# Nanobody mutants against a bacterial DUF3168 domain-containing protein

The target, a bacterial DUF3168 domain-containing protein: MSAILDIANAVVALINGGAYVQPVAAKRLYQPVIELPEAEALTVSVVPKAQAVNPGTRTDDFIEVAVDVAVQKKVTFDASDQAALDELMALVEQIIDRLRHKHLEIGTATPKRALFVSIANEPVFAPDHLEQLRQFTSVITVRYQVRR

The starting nanobody, numbered sequentially along the chain: QVQLQESGGGLVQAGGSLRLSCAASGRTIDLYAMGWYRQAPGKEREFVATIVLSFFLYYADSVKGRFTISRDNAKNTVYLQMNSLKPEDTAVYYCAATDRPVKGGRIPPEAMNYWGQGTQVTVSS

In silico complex, binder last:
Amino acid sequence: MSAILDIANAVVALINGGAYVQPVAAKRLYQPVIELPEAEALTVSVVPKAQAVNPGTRTDDFIEVAVDVAVQKKVTFDASDQAALDELMALVEQIIDRLRHKHLEIGTATPKRALFVSIANEPVFAPDHLEQLRQFTSVITVRYQVRR
Amino acid sequence: QVQLQESGGGLVQAGGSLRLSCAASGRTIDLYAMGWYRQAPGKEREFVATIVLSFFLYYADSVKGRFTISRDNAKNTVYLQMNSLKPEDTAVYYCAATDRPVKGGRIPPEAMNYWGQGTQVTVSS
């Protein structure tokens, strides 16, 4: 199984092992979901984004891997939405805290450790999705490095 | 560092469809956005569509509803599905990308770091 898929699955497992302000059941997807159906509940998805093979030591290379974690939910603009949006913002922070500085264990036949490199959440959410899709969307990009 | 290769251009009759592809290679891991730009003869290069962080889609008003941008992360490839084509869509279409965050999703051409060579789209009446 490819390193990026192993890493994405490990990220799903790491997220789902945490405790949050509301229930989270993250799933790995091959492609992002841009617009949710109107009745869709909270969606947390882990999407393989990119990988790169880089020179390492004389005998091995390193693979850099990036995955996106999207937190998405349909919302409405009324007085109750601010509290719901604040909860979603808190959830995003909790997922970031769950992921940051944690290495991953991947592989079964030849177990490897994927080293945490960085995490980014910029922009923190998409104002255009709120205005145009009535949808909260926040994307966390997390990067790992694994010896090939 | 990042190389972009367009394909899928050609001649099509008005009302027809084309799908452009842009394959990215090299150090694609830090790319923030990818998109499509076009340049008609005698005009400046203009924004057509971008996809930001794989989730945020933006379109020029002149193409909204007719063009769809999408990305296949496994292939590092971005597509532009162009439907209901008009003669005024005739241009060289360029794929572009940037590894720097940029305010707004309608990213101006000068904010893009990497460019493909372009592919000609000609729409006949």

All structures and effects described here come from computation, and none has been measured in an experiment.

## F56→L + K103→R

The mutant with F56→L in CDR2 and K103→R in CDR3 comes out behind the starting design in the prediction. Neither nanobody can be placed reliably on the target, so contacts cannot explain the difference. The starting design remains the reference, the best design so far, on which each mutant is built.

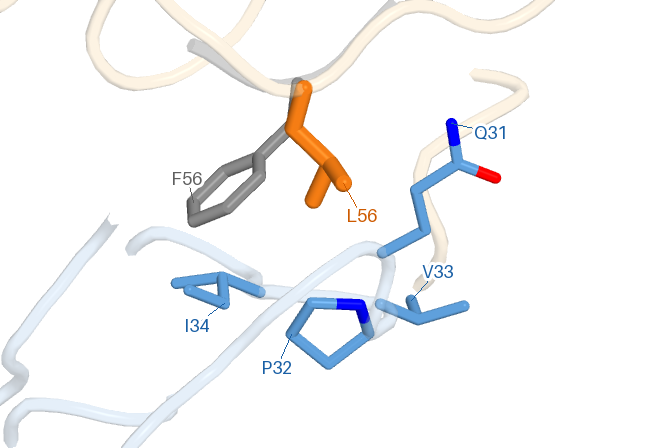
F56→L near target Q31, P32, V33 and I34, with the old binder overlaid on the new pose, the old side chain gray, the new one orange and target residues blue. Each close-up shows one of several predicted models, with close polar atoms joined by dashes; a bond that most other predictions lack is treated as absent in the text.

## I29→R + F56→G

Combining I29→R in CDR1 with F56→G is expected to hurt. Two hydrophobic side chains are lost, but with no dependable pose before or after, the cause stays open.

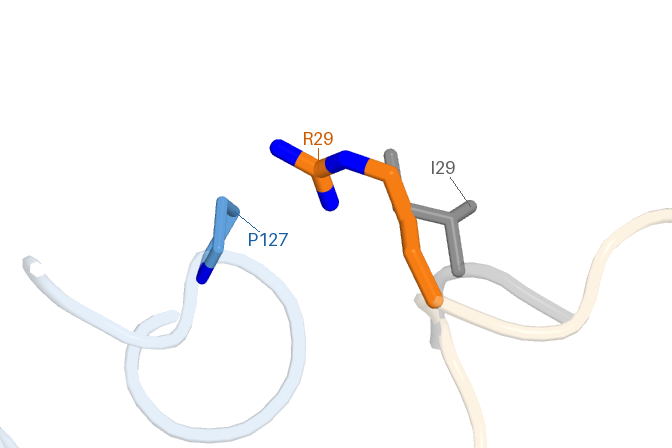
I29→R near target P127, with the old binder overlaid on the new pose.

## S54→T + F56→L

The CDR2 pair S54→T + F56→L also falls behind in the prediction. It adds a methyl group and removes an aromatic ring, and again there are no trustworthy contacts to compare.

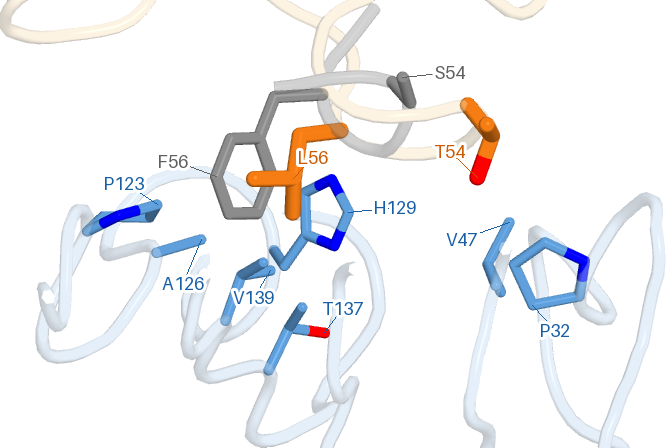
S54→T and F56→L among target residues including P32, P123, H129 and V139.

## L31→V

L31→V, in CDR1, comes out ahead in the prediction and becomes the reference. The nanobody now takes a definite pose, in which its V31 only grazes target K49. So faint a contact hardly explains the gain; the shorter side chain may instead let the loop settle more easily.

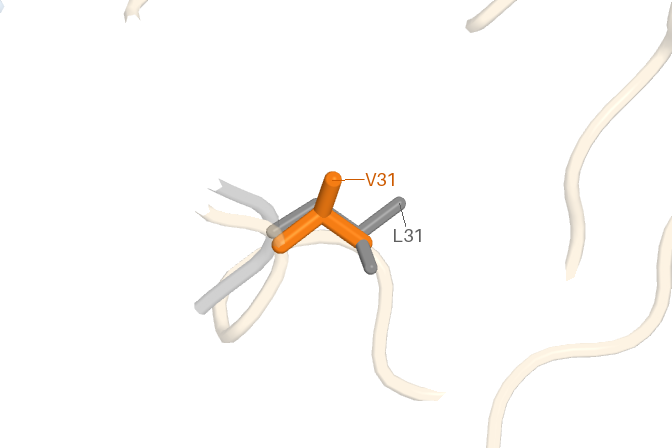
L31→V, with no target residue near enough to draw.

## I29→L + L53→F

Together, I29→L + L53→F are expected to hurt badly. In the reference, binder I29 rests on target strand residues A50, Q51, A52, E64, V65 and A66, and its backbone hydrogen-bonds to target R143. Binder L53, in CDR2, lightly brushes target K49, D68, E122, P123 and T141. The mutant has no reliable placement. The strand patch may prefer isoleucine's branching, or the ring at 53 may not fit, but the two effects cannot be separated.

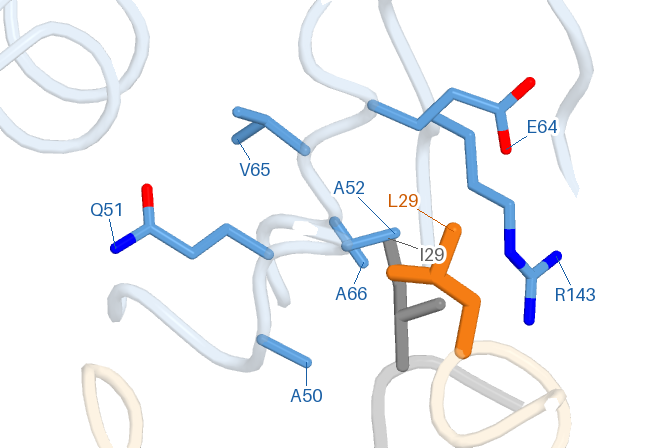
I29→L against target A50, Q51, A52, E64, V65, A66 and R143.

## F55→L

F55→L lands far behind in the prediction. The ring of binder F55, in CDR2, lies against target P32, D68, A70 and V139, while its backbone hydrogen-bonds to target H129. With leucine, the pose becomes uncertain. Since this is the only change, it suggests that hydrophobicity alone is insufficient and that this largely nonpolar patch needs a broad, flat side chain.

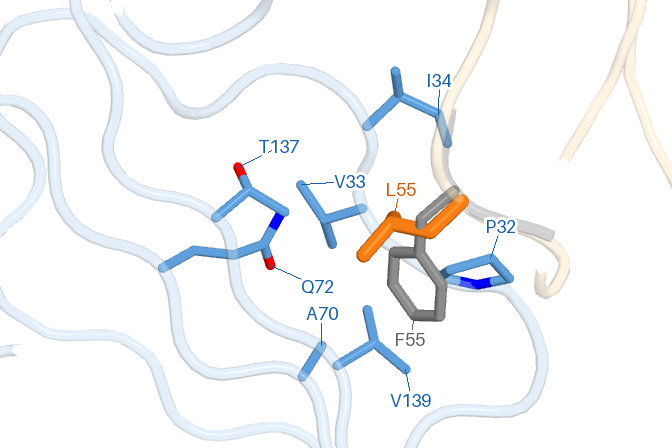
F55→L among target residues including P32, I34, A70 and V139.

## F55→W + Y58→R

F55→W + Y58→R is expected to help, and both changes enter the reference. Binder W55 keeps the packing against target P32, D68, A70 and V139 and extends it to I34 and V47. It also hydrogen-bonds to target D68, though the backbone bond to H129 is gone. Binder position 58 only skims target D128, as tyrosine or as arginine. Elsewhere, binder D30 loses its salt bridge with target R143.

The contacts point toward tryptophan, whose larger ring offers more surface and an NH that can donate to a carboxylate. That remains an inference, because the changes arrive together.

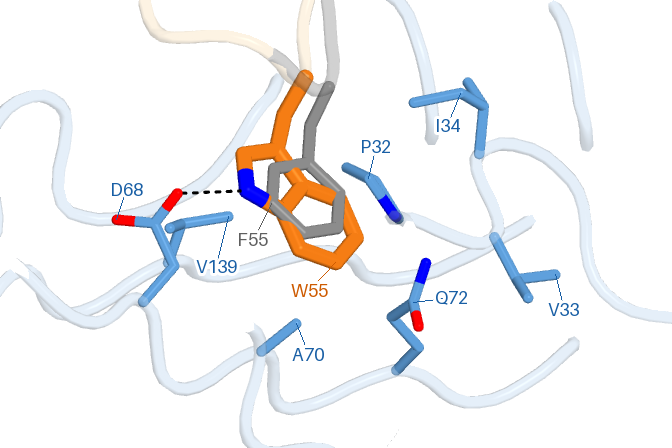
F55→W among target residues including P32, I34, D68, A70 and V139.

## W55→L + F56→L

With W55→L + F56→L, the prediction drops far behind the reference. Binder W55 covers the patch around target D68, and binder F56 sits against target P123, A126, H129 and V139. Two leucines yield no credible pose, plausibly because they cannot fill the surface that the neighboring rings share.

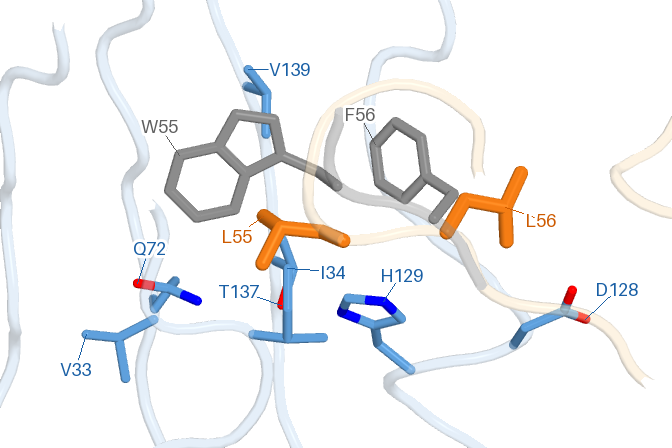
W55→L and F56→L, overlaid on the earlier pose, near target I34, H129, T137 and V139.

## L57→I

A large setback is predicted for L57→I. Binder L57 leans on target I34, whereas the isoleucine mutant finds no settled position. The two side chains match in size, so shape is the likely issue: branching next to the backbone may disturb CDR2 or its fit against the target loop.

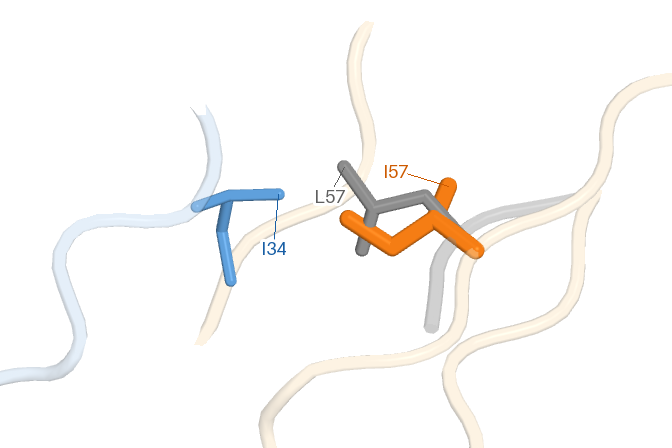
L57→I beside target I34, overlaid on the earlier pose.

## R27→H + L53→N

R27→H + L53→N comes out behind in the prediction. Binder R27, in CDR1, forms a hydrogen bond with target N54 and a salt bridge with target E64; the shorter, mostly neutral histidine holds no lasting contact. Binder N53 replaces leucine's faint contacts with hydrogen bonds to target K49 and the backbone of target E122. Binder D30 also regains its salt bridge with target R143, and binder F56 reaches target T137.

These additions do not add up to a better design. Losing the arginine may outweigh them, or asparagine may pay a cost for shedding water.

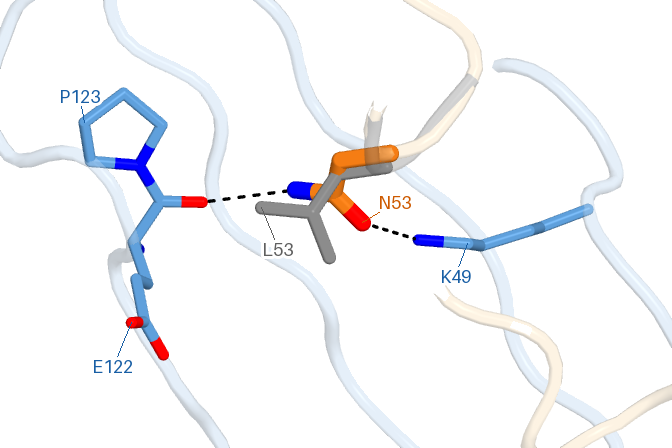
L53→N beside target K49, E122 and P123.

## S54→R + L57→Y

The pair S54→R + L57→Y is expected to hurt severely. Binder S54 just reaches target P32, I34, K49 and D68, and binder L57 rests on target I34. No dependable pose survives the changes. Arginine may be too long for the serine's space or be repelled by target K49, and tyrosine may fit poorly against I34.

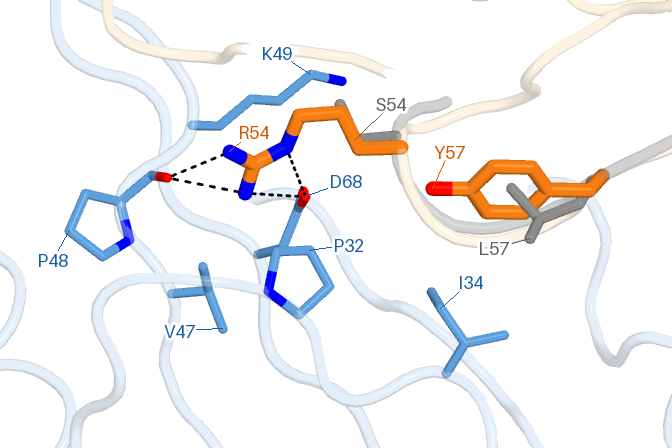
S54→R and L57→Y among target residues including P32, I34, K49 and D68.

## L53→F + S54→A

L53→F + S54→A trails far behind in the prediction. Both original residues make only glancing contacts, including with target K49 and D68, yet the mutant cannot be placed with any certainty. Those contacts explain little, although crowding by the ring or loss of the serine hydroxyl could alter the loop.

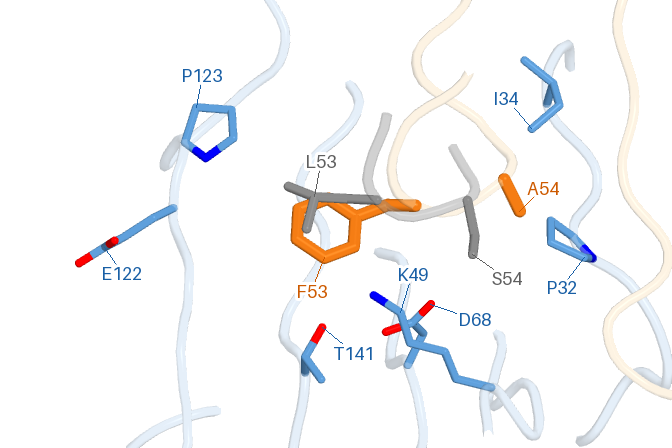
L53→F and S54→A, overlaid on the earlier pose, near target P32, K49, D68 and E122.

## R27→G + L53→G

The double change R27→G + L53→G is expected to hurt greatly. It removes the side chain that bonds to target N54 and E64, along with the leucine near target K49, and the pose becomes unreliable. Glycine may also make both loops too flexible.

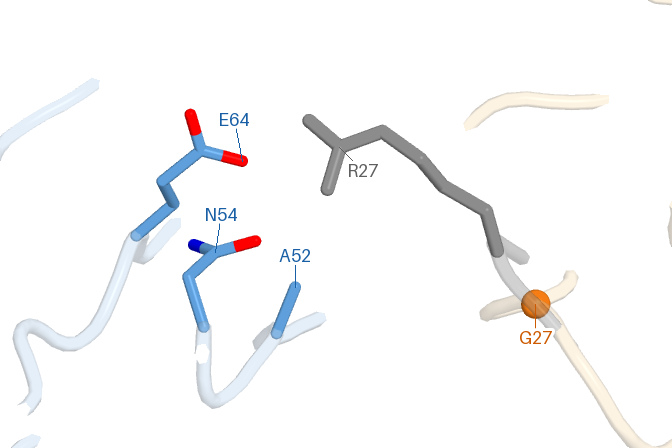
R27→G, overlaid on the earlier pose, near target A52, N54 and E64.

## L53→W

On its own, L53→W comes out far behind in the prediction. Leucine's light contacts with target K49, D68, E122 and P123 give way to an ill-defined complex. A large ring appears not to fit here, which would also agree with both mutants containing L53→F. Light contact need not mean spare room.

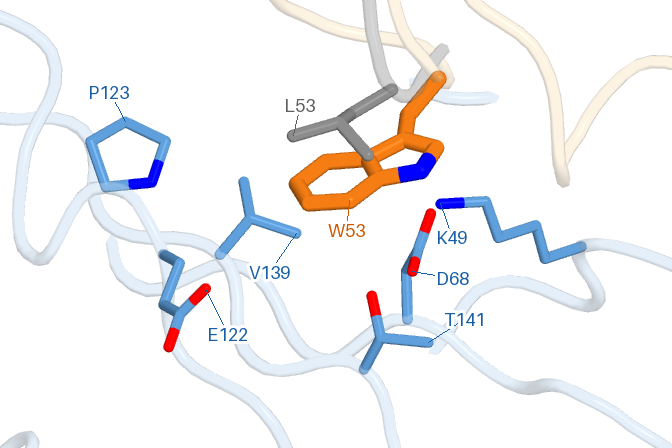
L53→W, overlaid on the earlier pose, near target K49, D68, E122 and P123.

## V31→I + R58→Y

V31→I + R58→Y moves ahead in the prediction and becomes the reference, restoring the original tyrosine. Binder position 31 has no persistent target contact before or after, and position 58 still only skims target D128. Binder I29 loses its backbone hydrogen bond to target R143. These contacts do not account for the gain, which may reflect loop shape. The result does show that a design with W55 can do well without R58.

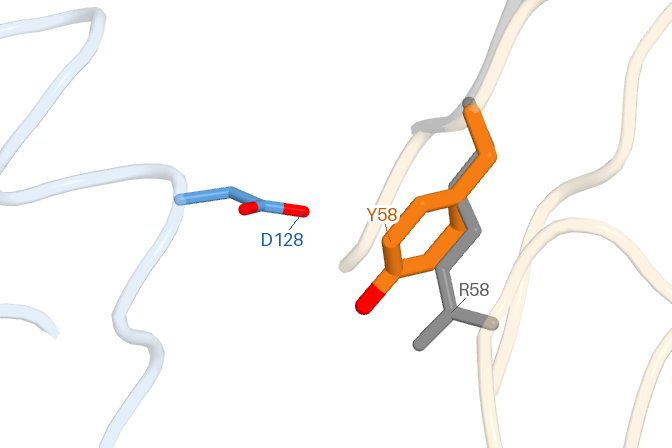
R58→Y beside target D128.

## L53→P + W55→F

The prediction puts L53→P + W55→F far behind. In the reference, the backbone of binder L53 hydrogen-bonds to target K49, and binder W55 bonds to target D68 within its packing site. The mutant lacks a convincing pose. Proline restricts the backbone and phenylalanine lacks the ring NH, so either could be responsible.

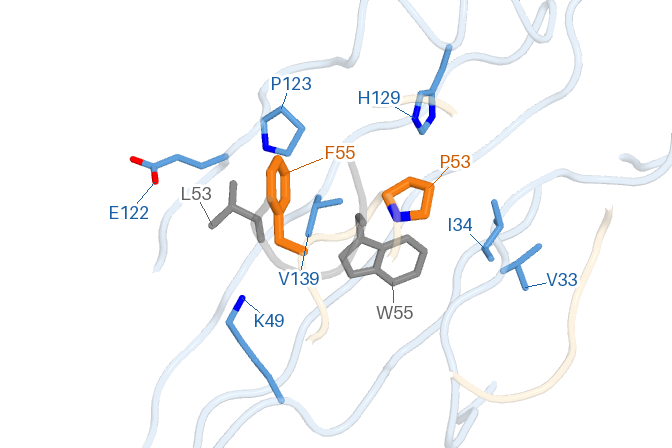
L53→P and W55→F among target residues including I34, K49, E122 and V139.

## W55→N + L57→M

W55→N + L57→M is expected to hurt a great deal. Binder W55 covers target P32, V47, D68, A70 and V139, while binder L57 now only brushes target I34. The mutant has no well-defined placement. Small, polar asparagine probably cannot replace the ring's packing, though methionine may contribute too.

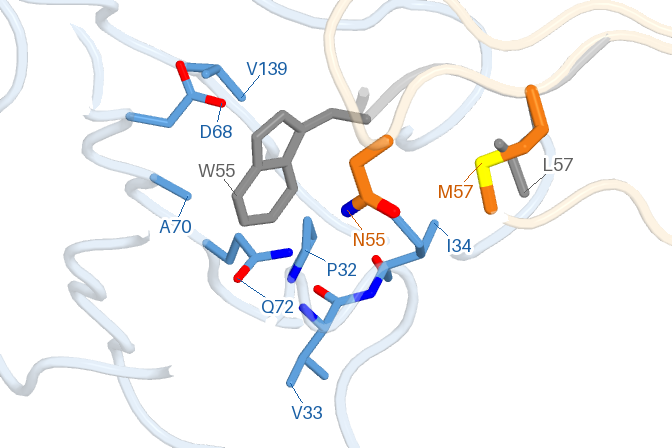
W55→N and L57→M, overlaid on the earlier pose, near target P32, I34, D68 and V139.

## The resulting design

The best design overall is the reference reached with V31→I + R58→Y: QVQLQESGGGLVQAGGSLRLSCAASGRTIDIYAMGWYRQAPGKEREFVATIVLSWFLYYADSVKGRFTISRDNAKNTVYLQMNSLKPEDTAVYYCAATDRPVKGGRIPPEAMNYWGQGTQVTVSS

It differs from the start only by L31→I + F55→W, yet comes out far ahead in the prediction. Its modelled interface is moderately certain.

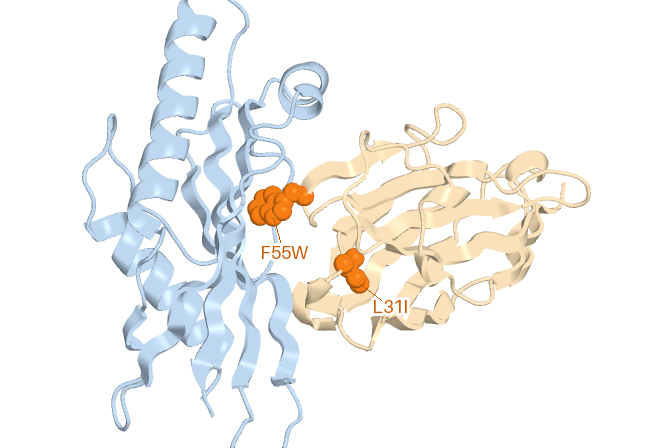
The whole final complex, with the target pale blue, the binder pale orange and the side chains that differ from the start as orange spheres.

## What this target wants from a binder

The predictions favor two neighboring aromatics in CDR2. Tryptophan at binder position 55 covers target P32, V47, A70 and V139 and hydrogen-bonds to D68, while phenylalanine at 56 lies against target P123, A126, H129 and V139.

In CDR1, they favor keeping a long, positive arginine at 27 for target N54 and E64, and a hydrophobic isoleucine at 29 for the strands around target A50 and A66. Binder positions 27, 29 and 56 change only alongside others, so their preferences are less certain.

In support, the backbone of binder L53 bonds to target K49. The untested framework residues D72 and N73 bond to target Q31, and N73 also bonds to the backbone of target P48. Valine or isoleucine at binder position 31 accompanies every predicted gain, despite little contact.

The single changes argue against leucine at binder position 55, tryptophan at 53 and isoleucine at 57. More tentatively, the paired changes argue for keeping leucine at 53 and the small serine at 54, and against glycine or proline at the loop positions tried.